A binder at this site on thiamine diphosphokinase from Peptococcaceae faces two kinds of chemistry. A hydrophobic patch, formed by strands and a helix, lies among acidic side chains and exposed backbone groups. Covering the patch sheds water favorably, but polar groups buried along with it need new hydrogen-bond partners.

Target sequence: MRCVIFANGEINNYNHHKKYLKDSDYIICVDGGARHAEALKIIPQMLIGDFDSIAESTLEKFLSAGSQVKRYPPEKDQVDTELAIIEAIKLKPEQILLMGVLGDRLDHTLANIQLLVIPAAKEIECCIISDCHMISLIMPEHTAVIEGKPGDLLSLLPLTQTVQGVNSYGLKWNLHDSVFTFNQPLGISNVLQGESAWVKIKAGIMLLIKVFEPDI

Starting nanobody sequence: QVQLVESGGGLVQAGGSLRLSCAASGFIFSDHYMYWYRQAPGKEREWVAAIGSSFGTIRYADSVKGRFTISRDNAKNTVYLQMNSLKPEDTAVYYCNVKVYRRGQPEPEYWGQGTQVTVSA

In silico complex, binder last:
């Protein structure tokens, strides 16, 4: 089972995002993220937030179609991506995709990338899909499989002070029991050699960022 | 209509190799995580390996790391388990497993009939 979370950030290329959606996905929308489901003509299973920024007709439409609603009071900071991740984890999914979580505010983008640790600590795989990037974590004892085309760019960045036992296959610059340190980003701008590659680590936490090529 | 059919089991000497296959049908194979489990005589079924779908990872139980390799062929709707450096303690029935979510149903697990692997000393 896979959950997809639409948060309130911008999505400028719905055709790109639609490629990653499946009919079997459990869709969760947070606040204004409901507009993404509407634009994609998807009925979400769950809506979370205070709903101040969503049209009442849209909310009524989704309720009539069987969407569950979880209201949260507006007196705190915005209902955010963290609450949606916590709700998704209750469903015990194998994977969570986050969409609409990157934007023009770098502080929000960094905070949302850090949230990937929450499902990872529960052994639930999670990644962010944006217009231009796929972002995920590589945890110890997990082999990340990276699919794409020859020439696709990806970067490996340590999120812990060290990342040890870094091994790869299918990259232009393969890694052989390498050690990454936080202050030396040696994994920037690596390249897929074929249609797939793998990366694994023995210790630490590694950030994987794959760049999507623009559509023709 | 979900069906999983394991093959490739048999008798092998310790240190030998076997390759298991699981042919899948009745669901969109490329969309789903696939699992291998095993059950030794008189023991509970235990997880062996997992291979994710899109953006997913490959994971192994500690007892098989470095010896077993899981892979998949989405064009053939088949998941594989390459077993190298086999030990007598690897003797078990090996099962293929998938979780197929369908709207309005419990999150059902589906199992194959299993294939016997016997490792002689």

Numbering runs sequentially along each chain rather than following an antibody scheme, and CDR1, CDR2 and CDR3 are the nanobody's binding loops. Structures and outcomes alike are computed, not measured, with each substitution's effect inferred from a predicted interface. The baseline is the best design so far.

## Step 1: T57G

Binder Thr57, in CDR2, rests against target Glu125, His142 and Thr143, making side-chain and backbone hydrogen bonds to Glu125. T57G boosts predicted affinity and becomes the baseline. Gly57 keeps only the backbone bond. Since contacts are lost, the benefit may come from reduced crowding or glycine's wider range of backbone angles.

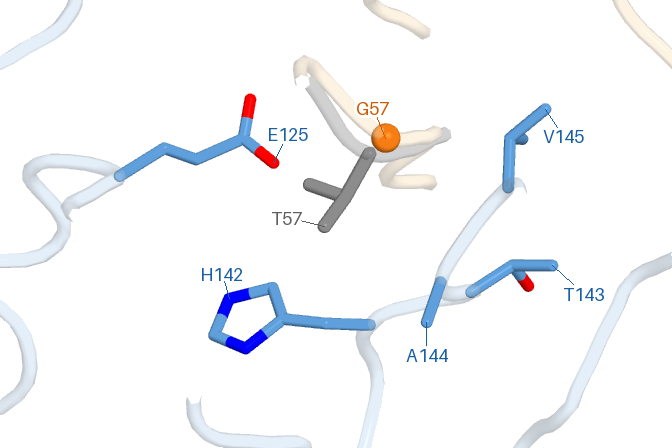
T57G beside target Glu125, His142 and Thr143, with the old side chain gray, the new residue orange and the target's residues blue. Here and below, any dashes link polar atoms that lie close in one sampled model; only those that persist from model to model count as bonds in the text.

## Step 2: Y33R+Y101W

In CDR1, binder Tyr33 lies against target Glu94, Gln95 and Glu125, hydrogen-bonding to the last. In CDR3, Tyr101 touches target Met1 and Ser24. Versus the baseline, Y33R+Y101W is predicted to be a far weaker binder, with no reliable placement on the target. Arginine may fit poorly despite the nearby acids, or tryptophan may be too bulky, but their effects cannot be separated.

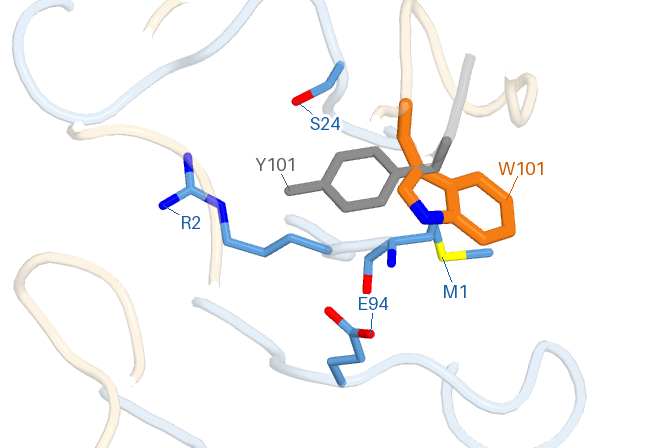
Y101W near target Met1, Arg2, Ser24 and Glu94.

## Step 3: K99R

Binder Lys99, in CDR3, only grazes target Glu94. K99R is predicted to leave binding about unchanged and is not kept. Arginine brushes target Lys92 and Glu94, so it probably just preserves a positive charge at the rim.

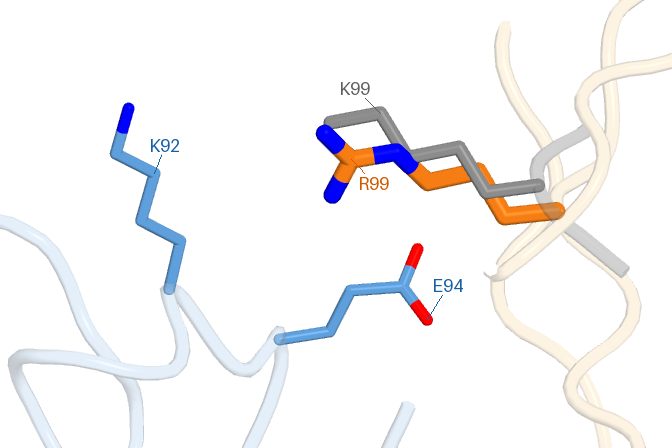
K99R near target Lys92 and Glu94.

## Step 4: R59Y

Binder Arg59, in CDR2, contacts target Glu123 and His142 and hydrogen-bonds to the Glu123 backbone. In the R59Y variant, the modelled interaction is greatly weakened. The new contacts are uncertain, but a rigid, neutral ring probably cannot replace arginine's reach and charge beside an acidic loop.

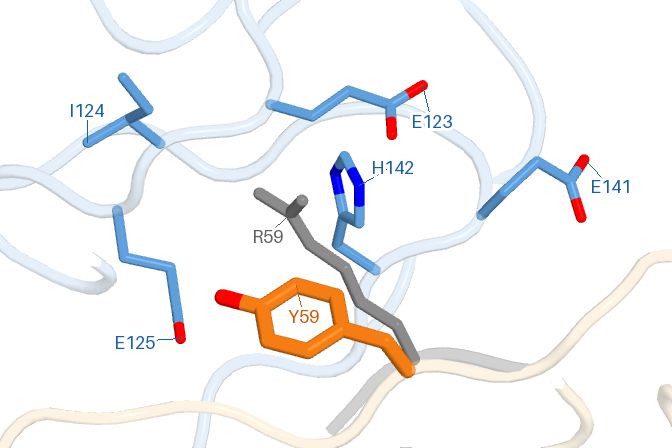
R59Y overlaid on the baseline pose, near target Glu123, Glu125 and His142.

## Step 5: S53G+Y101K

Binder Ser53, in CDR2, skims target Lys22 and Gln95, while binder Tyr101 leans on target Met1 and Ser24. S53G+Y101K severely compromises predicted affinity, and no dependable complex emerges. Glycine may loosen CDR2, and lysine gives up an aromatic face. Either or both could be responsible.

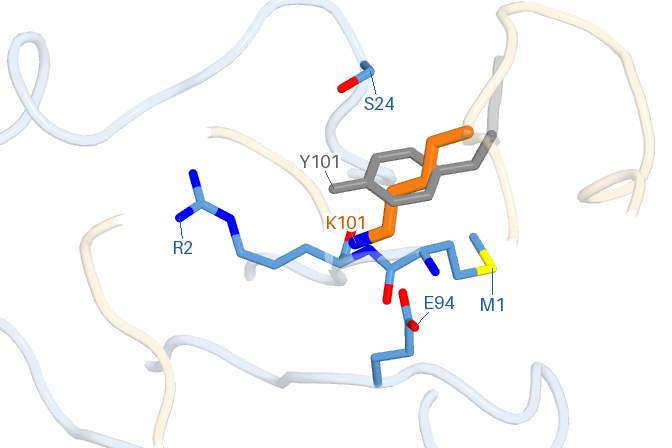
Y101K overlaid on the baseline pose, near target Met1, Arg2 and Ser24.

## Step 6: G57W

Binder Gly57 makes just its backbone hydrogen bond to target Glu125. Against the baseline, G57W is expected to bind far more weakly. Tryptophan reaches target Ala120, Glu123, Ile124, Glu125, Met139 and His142 and bonds to the Leu137 backbone, while binder Gly56 gains backbone bonds to target Glu125 and Val145. However, binder Ser54 and Phe55 lose their backbone bonds to target Gln95, and binder Tyr33 loses its packing against target Glu125. The large ring apparently wins its contacts by displacing more valuable ones.

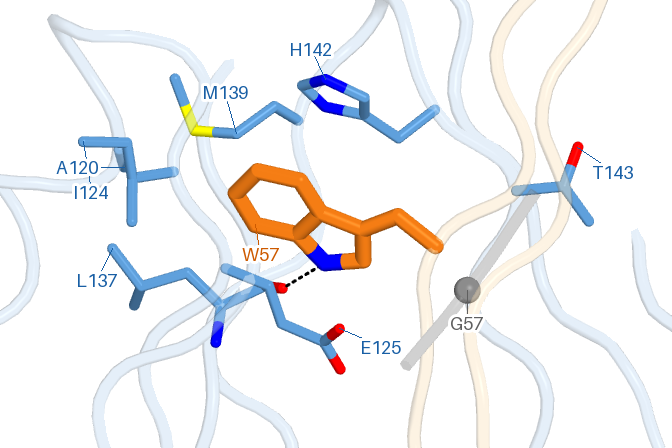
G57W among target Ala120, Ile124, Glu125, Leu137, Met139 and His142.

## Step 7: Y33H

Binder Tyr33 spans target Glu94 and Gln95 and hydrogen-bonds to Glu125. Y33H is predicted to weaken binding sharply, leaving the nanobody's position unresolved. Histidine can also form hydrogen bonds, but it may be too short to reproduce tyrosine's geometry.

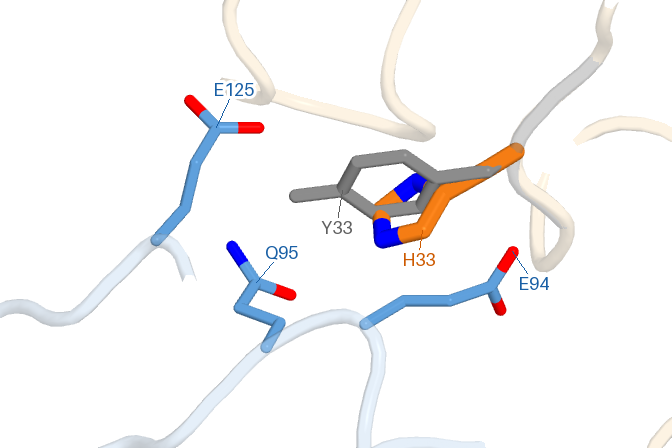
Y33H overlaid on the baseline pose, near target Glu94, Gln95 and Glu125.

## Step 8: F55L

Binder Phe55, in CDR2, covers the target's hydrophobic patch of Tyr20, Leu97, Cys127, Ile129 and Met134, with a backbone bond to Gln95. With F55L, the computed interaction is weakened. Leucine retains all of these partners except Met134, suggesting that it suits the patch chemically but fills it less completely.

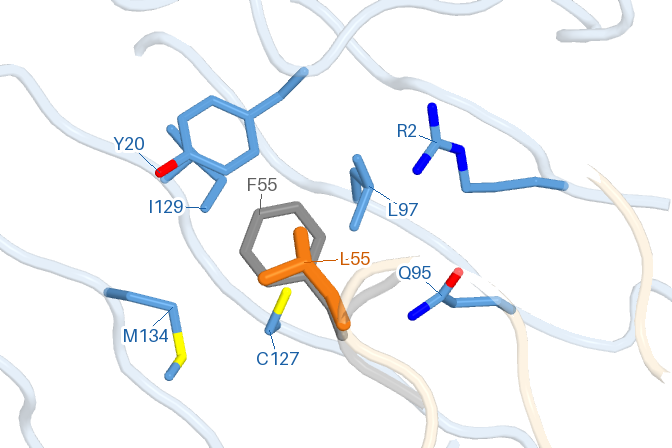
F55L against target Tyr20, Leu97, Cys127, Ile129 and Met134.

## Step 9: Y35W+S53G

Binder Tyr35, in CDR1, touches and hydrogen-bonds to target Glu94, while binder Ser53 has only glancing contacts. Y35W+S53G greatly reduces predicted affinity and yields no trustworthy arrangement. Losing the tyrosine hydroxyl is a plausible cause, although S53G, shared with step 5, is equally suspect.

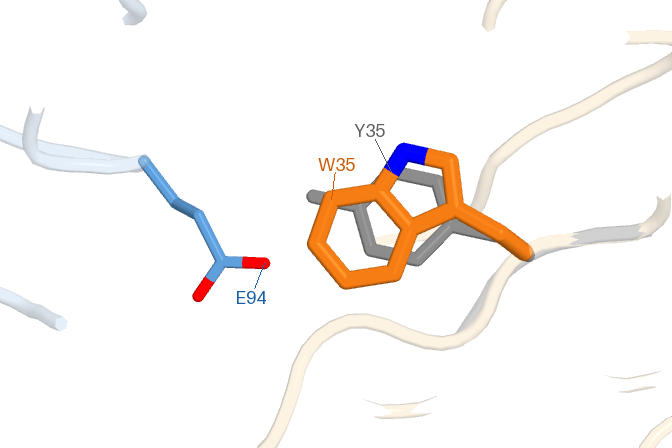
Y35W overlaid on the baseline pose, beside target Glu94.

## Step 10: G56R+R59G

Binder Gly56, in CDR2, lightly meets target Gln95, Glu125 and Val145, and binder Arg59 engages target Glu123 and His142. Relative to the baseline, G56R+R59G is modelled as a much weaker binder, with uncertain contacts. Removing Arg59 may be costly, as in step 4, and a long side chain at position 56 may crowd the loop.

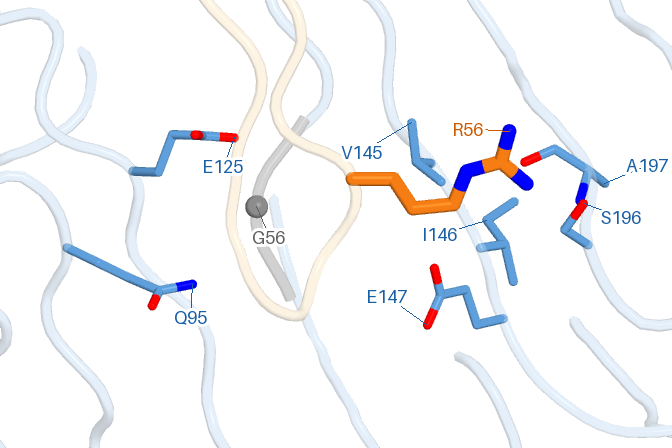
G56R overlaid on the baseline pose, near target Gln95, Glu125 and Val145.

## Step 11: S54E+G57W

In CDR2, binder Ser54 and Gly57 make backbone hydrogen bonds to target Gln95 and Glu125, respectively. S54E+G57W is predicted to weaken binding. Binder Glu54 merely grazes target Tyr20, while Trp57 again packs broadly, this time keeping the backbone bond to target Glu125. The bonds to target Gln95 disappear, and binder Phe55 and Tyr33 lose their packing against target Leu97 and Glu125, again suggesting a displaced loop. The contacts do not clearly explain why the penalty is smaller than for G57W alone.

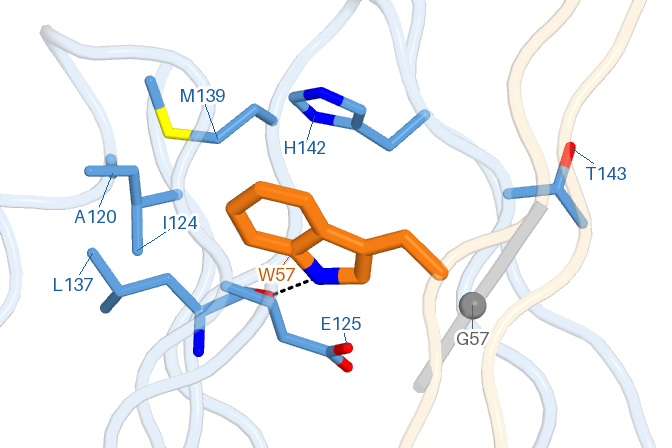
G57W near target Ala120, Ile124, Glu125, Leu137 and Met139.

## Step 12: Y33F+I58L

Binder Tyr33 hydrogen-bonds to target Glu125. In CDR2, Ile58 pairs backbone to backbone with target Thr143 and rests on Val145. In the Y33F+I58L variant, the predicted interaction is much weaker, with no convincing binding geometry. Both substitutions look conservative, yet one removes a hydroxyl and the other moves a branch point beside paired backbones. Either could matter.

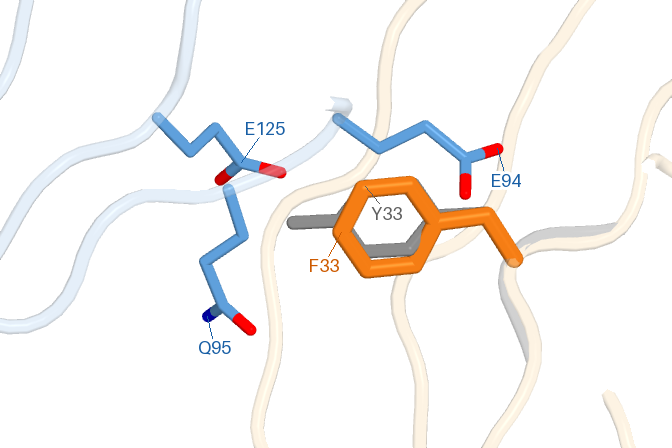
Y33F overlaid on the baseline pose, near target Glu94, Gln95 and Glu125.

## Step 13: R103S+E107G

In CDR3, binder Arg103 hydrogen-bonds to the target backbone at Asp23 and Asp25 and touches Gln45. Binder Glu107 contacts target Met1 and bonds to its backbone, but sits near the like-charged target Glu94. R103S+E107G sharply lowers expected affinity, and the complex becomes ill defined. Lost hydrogen bonds probably outweigh any relief of repulsion, though neither substitution is isolated.

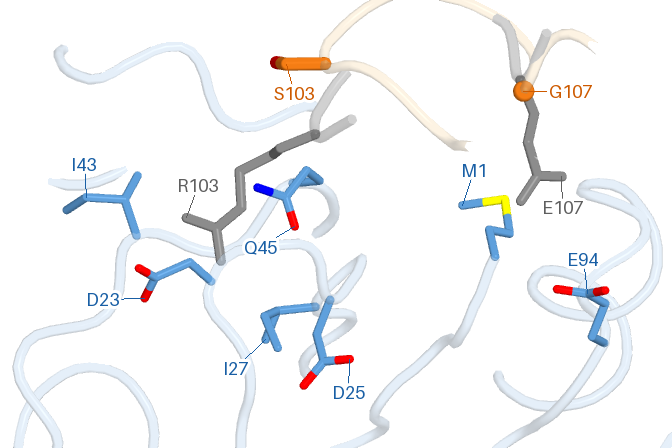
R103S+E107G overlaid on the baseline pose, near target Met1, Asp23, Asp25, Gln45 and Glu94.

## Step 14: Y35T+R103N

Binder Tyr35 bonds to target Glu94, and binder Arg103 to the target loop carrying Asp23 and Asp25. Compared with the baseline, Y35T+R103N is predicted to bind far less well and cannot be placed reliably. Both replacements are polar, but one or both may be too short to reach these partners.

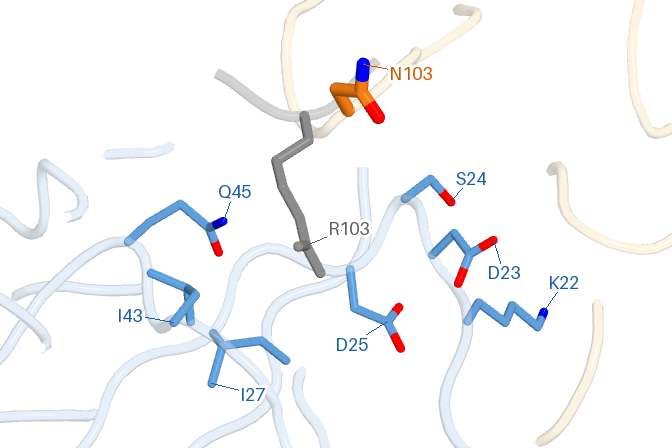
R103N overlaid on the baseline pose, near target Asp23, Asp25 and Gln45.

## Step 15: P108E

Binder Pro108, in CDR3, has no consistent contact with the target. P108E is predicted to strengthen binding and joins T57G in the baseline. Glutamate finds no lasting partner either, so contacts do not explain the gain. Releasing proline's backbone constraint might help the loop settle.

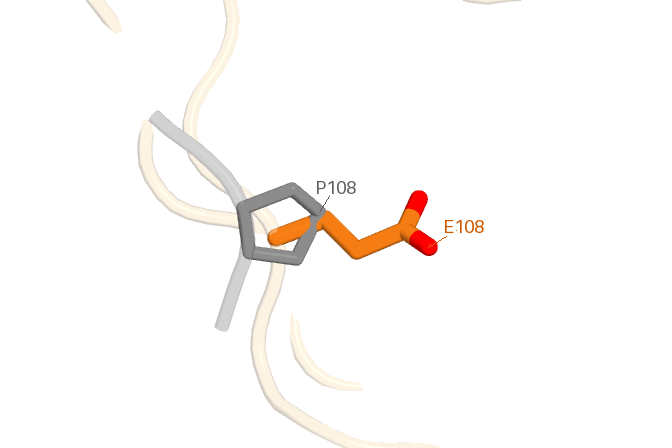
P108E, with no target residue close enough to be drawn.

## Step 16: K99R

On this baseline, binder Lys99 still just brushes target Glu94. With K99R, the modelled interaction is essentially preserved, and lysine stays. Arginine now forms a salt bridge with target Glu94 and bonds to the Lys92 backbone, while binder framework residue Asp62 approaches target Glu141. That repulsion, or the cost of stripping water from charges, may offset the new bonds.

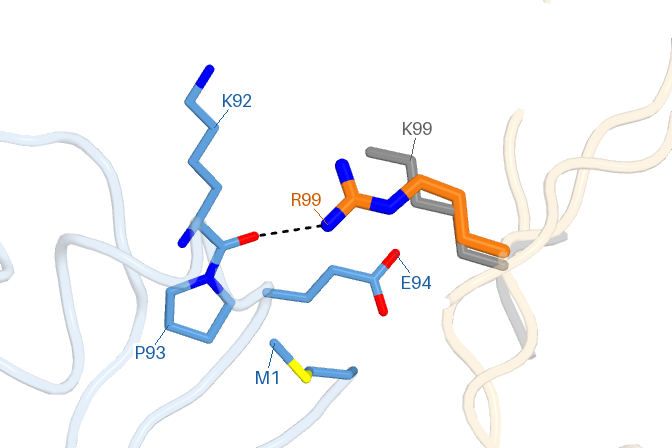
K99R near target Met1, Lys92, Pro93 and Glu94.

## Step 17: R102Y

Binder Arg102, in CDR3, has no persistent target partner. R102Y leaves predicted affinity about the same and is not adopted. Tyrosine settles against target Ser24, binder Ser54 bonds to target Lys22, and binder Arg103 pairs backbones with target Asp23. Binder Glu107 also moves clear of target Glu94. These changes look favorable, so the contacts leave the flat result unexplained.

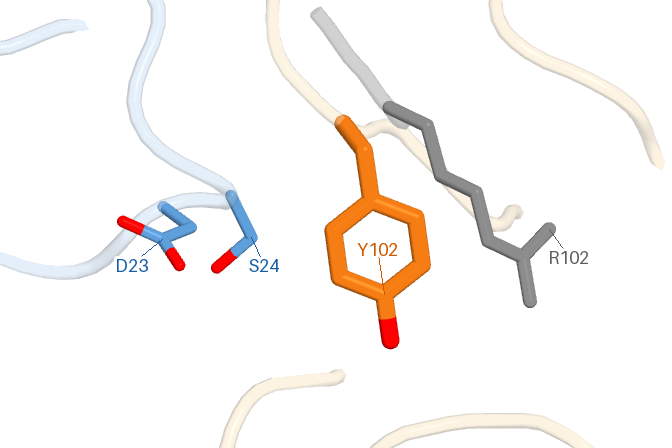
R102Y beside target Asp23 and Ser24.

## Step 18: H32F+R102Y

Neither binder His32, in CDR1, nor Arg102 touches the target consistently. Versus the baseline, H32F+R102Y is predicted to be the stronger binder, and both substitutions are kept. Both rings meet target Ser24, which binder Asp31 now also touches and hydrogen-bonds, and the bond from binder Ser54 to target Lys22 reappears. Since R102Y alone is neutral, H32F seems to make the difference, by itself or together with the tyrosine, perhaps by seating CDR1 against this loop.

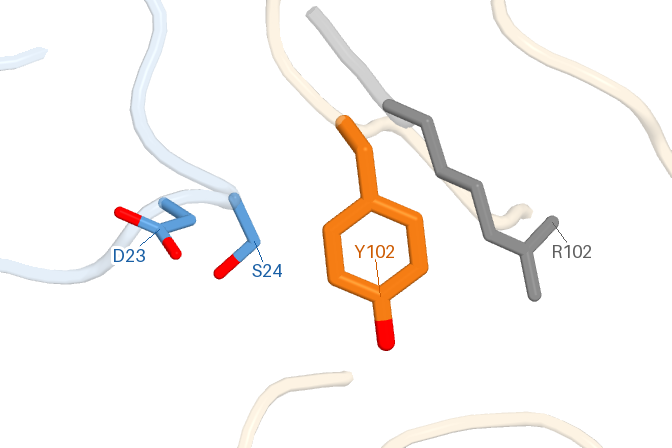
R102Y near target Asp23 and Ser24.

## The resulting design

The best design carries T57G+P108E+H32F+R102Y. Its interface is modelled with confidence, and it is predicted to bind far better than the starting nanobody.

Final sequence: QVQLVESGGGLVQAGGSLRLSCAASGFIFSDFYMYWYRQAPGKEREWVAAIGSSFGGIRYADSVKGRFTISRDNAKNTVYLQMNSLKPEDTAVYYCNVKVYYRGQPEEEYWGQGTQVTVSA

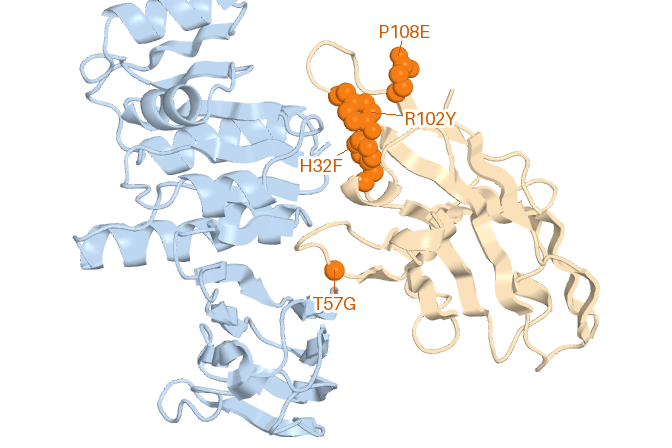
The whole final complex, with the target pale blue, the binder pale orange and side chains that differ from the start as orange spheres.

## What this target wants

The predictions favor a CDR2 that fills the hydrophobic patch with Phe55, stays small at position 57, and keeps its backbone bonds to target Gln95, Glu125 and Thr143. Around it, they favor long hydrogen-bond donors: binder Tyr33 for target Glu125, and binder Arg59 for target Glu123. Binder Tyr35, Tyr101, Arg103 and Glu107 also appear worth keeping, although that evidence comes only from paired substitutions. At the rim, the favored design has aromatic rings at binder positions 32 and 102 against target Ser24, and glutamate in place of binder Pro108.

The predictions disfavor bulk at binder position 57, a smaller side chain at 55, and replacing the donors at 33 and 59. They give little reason to add contacts for their own sake, especially when doing so disturbs the backbone hydrogen bonds around Phe55.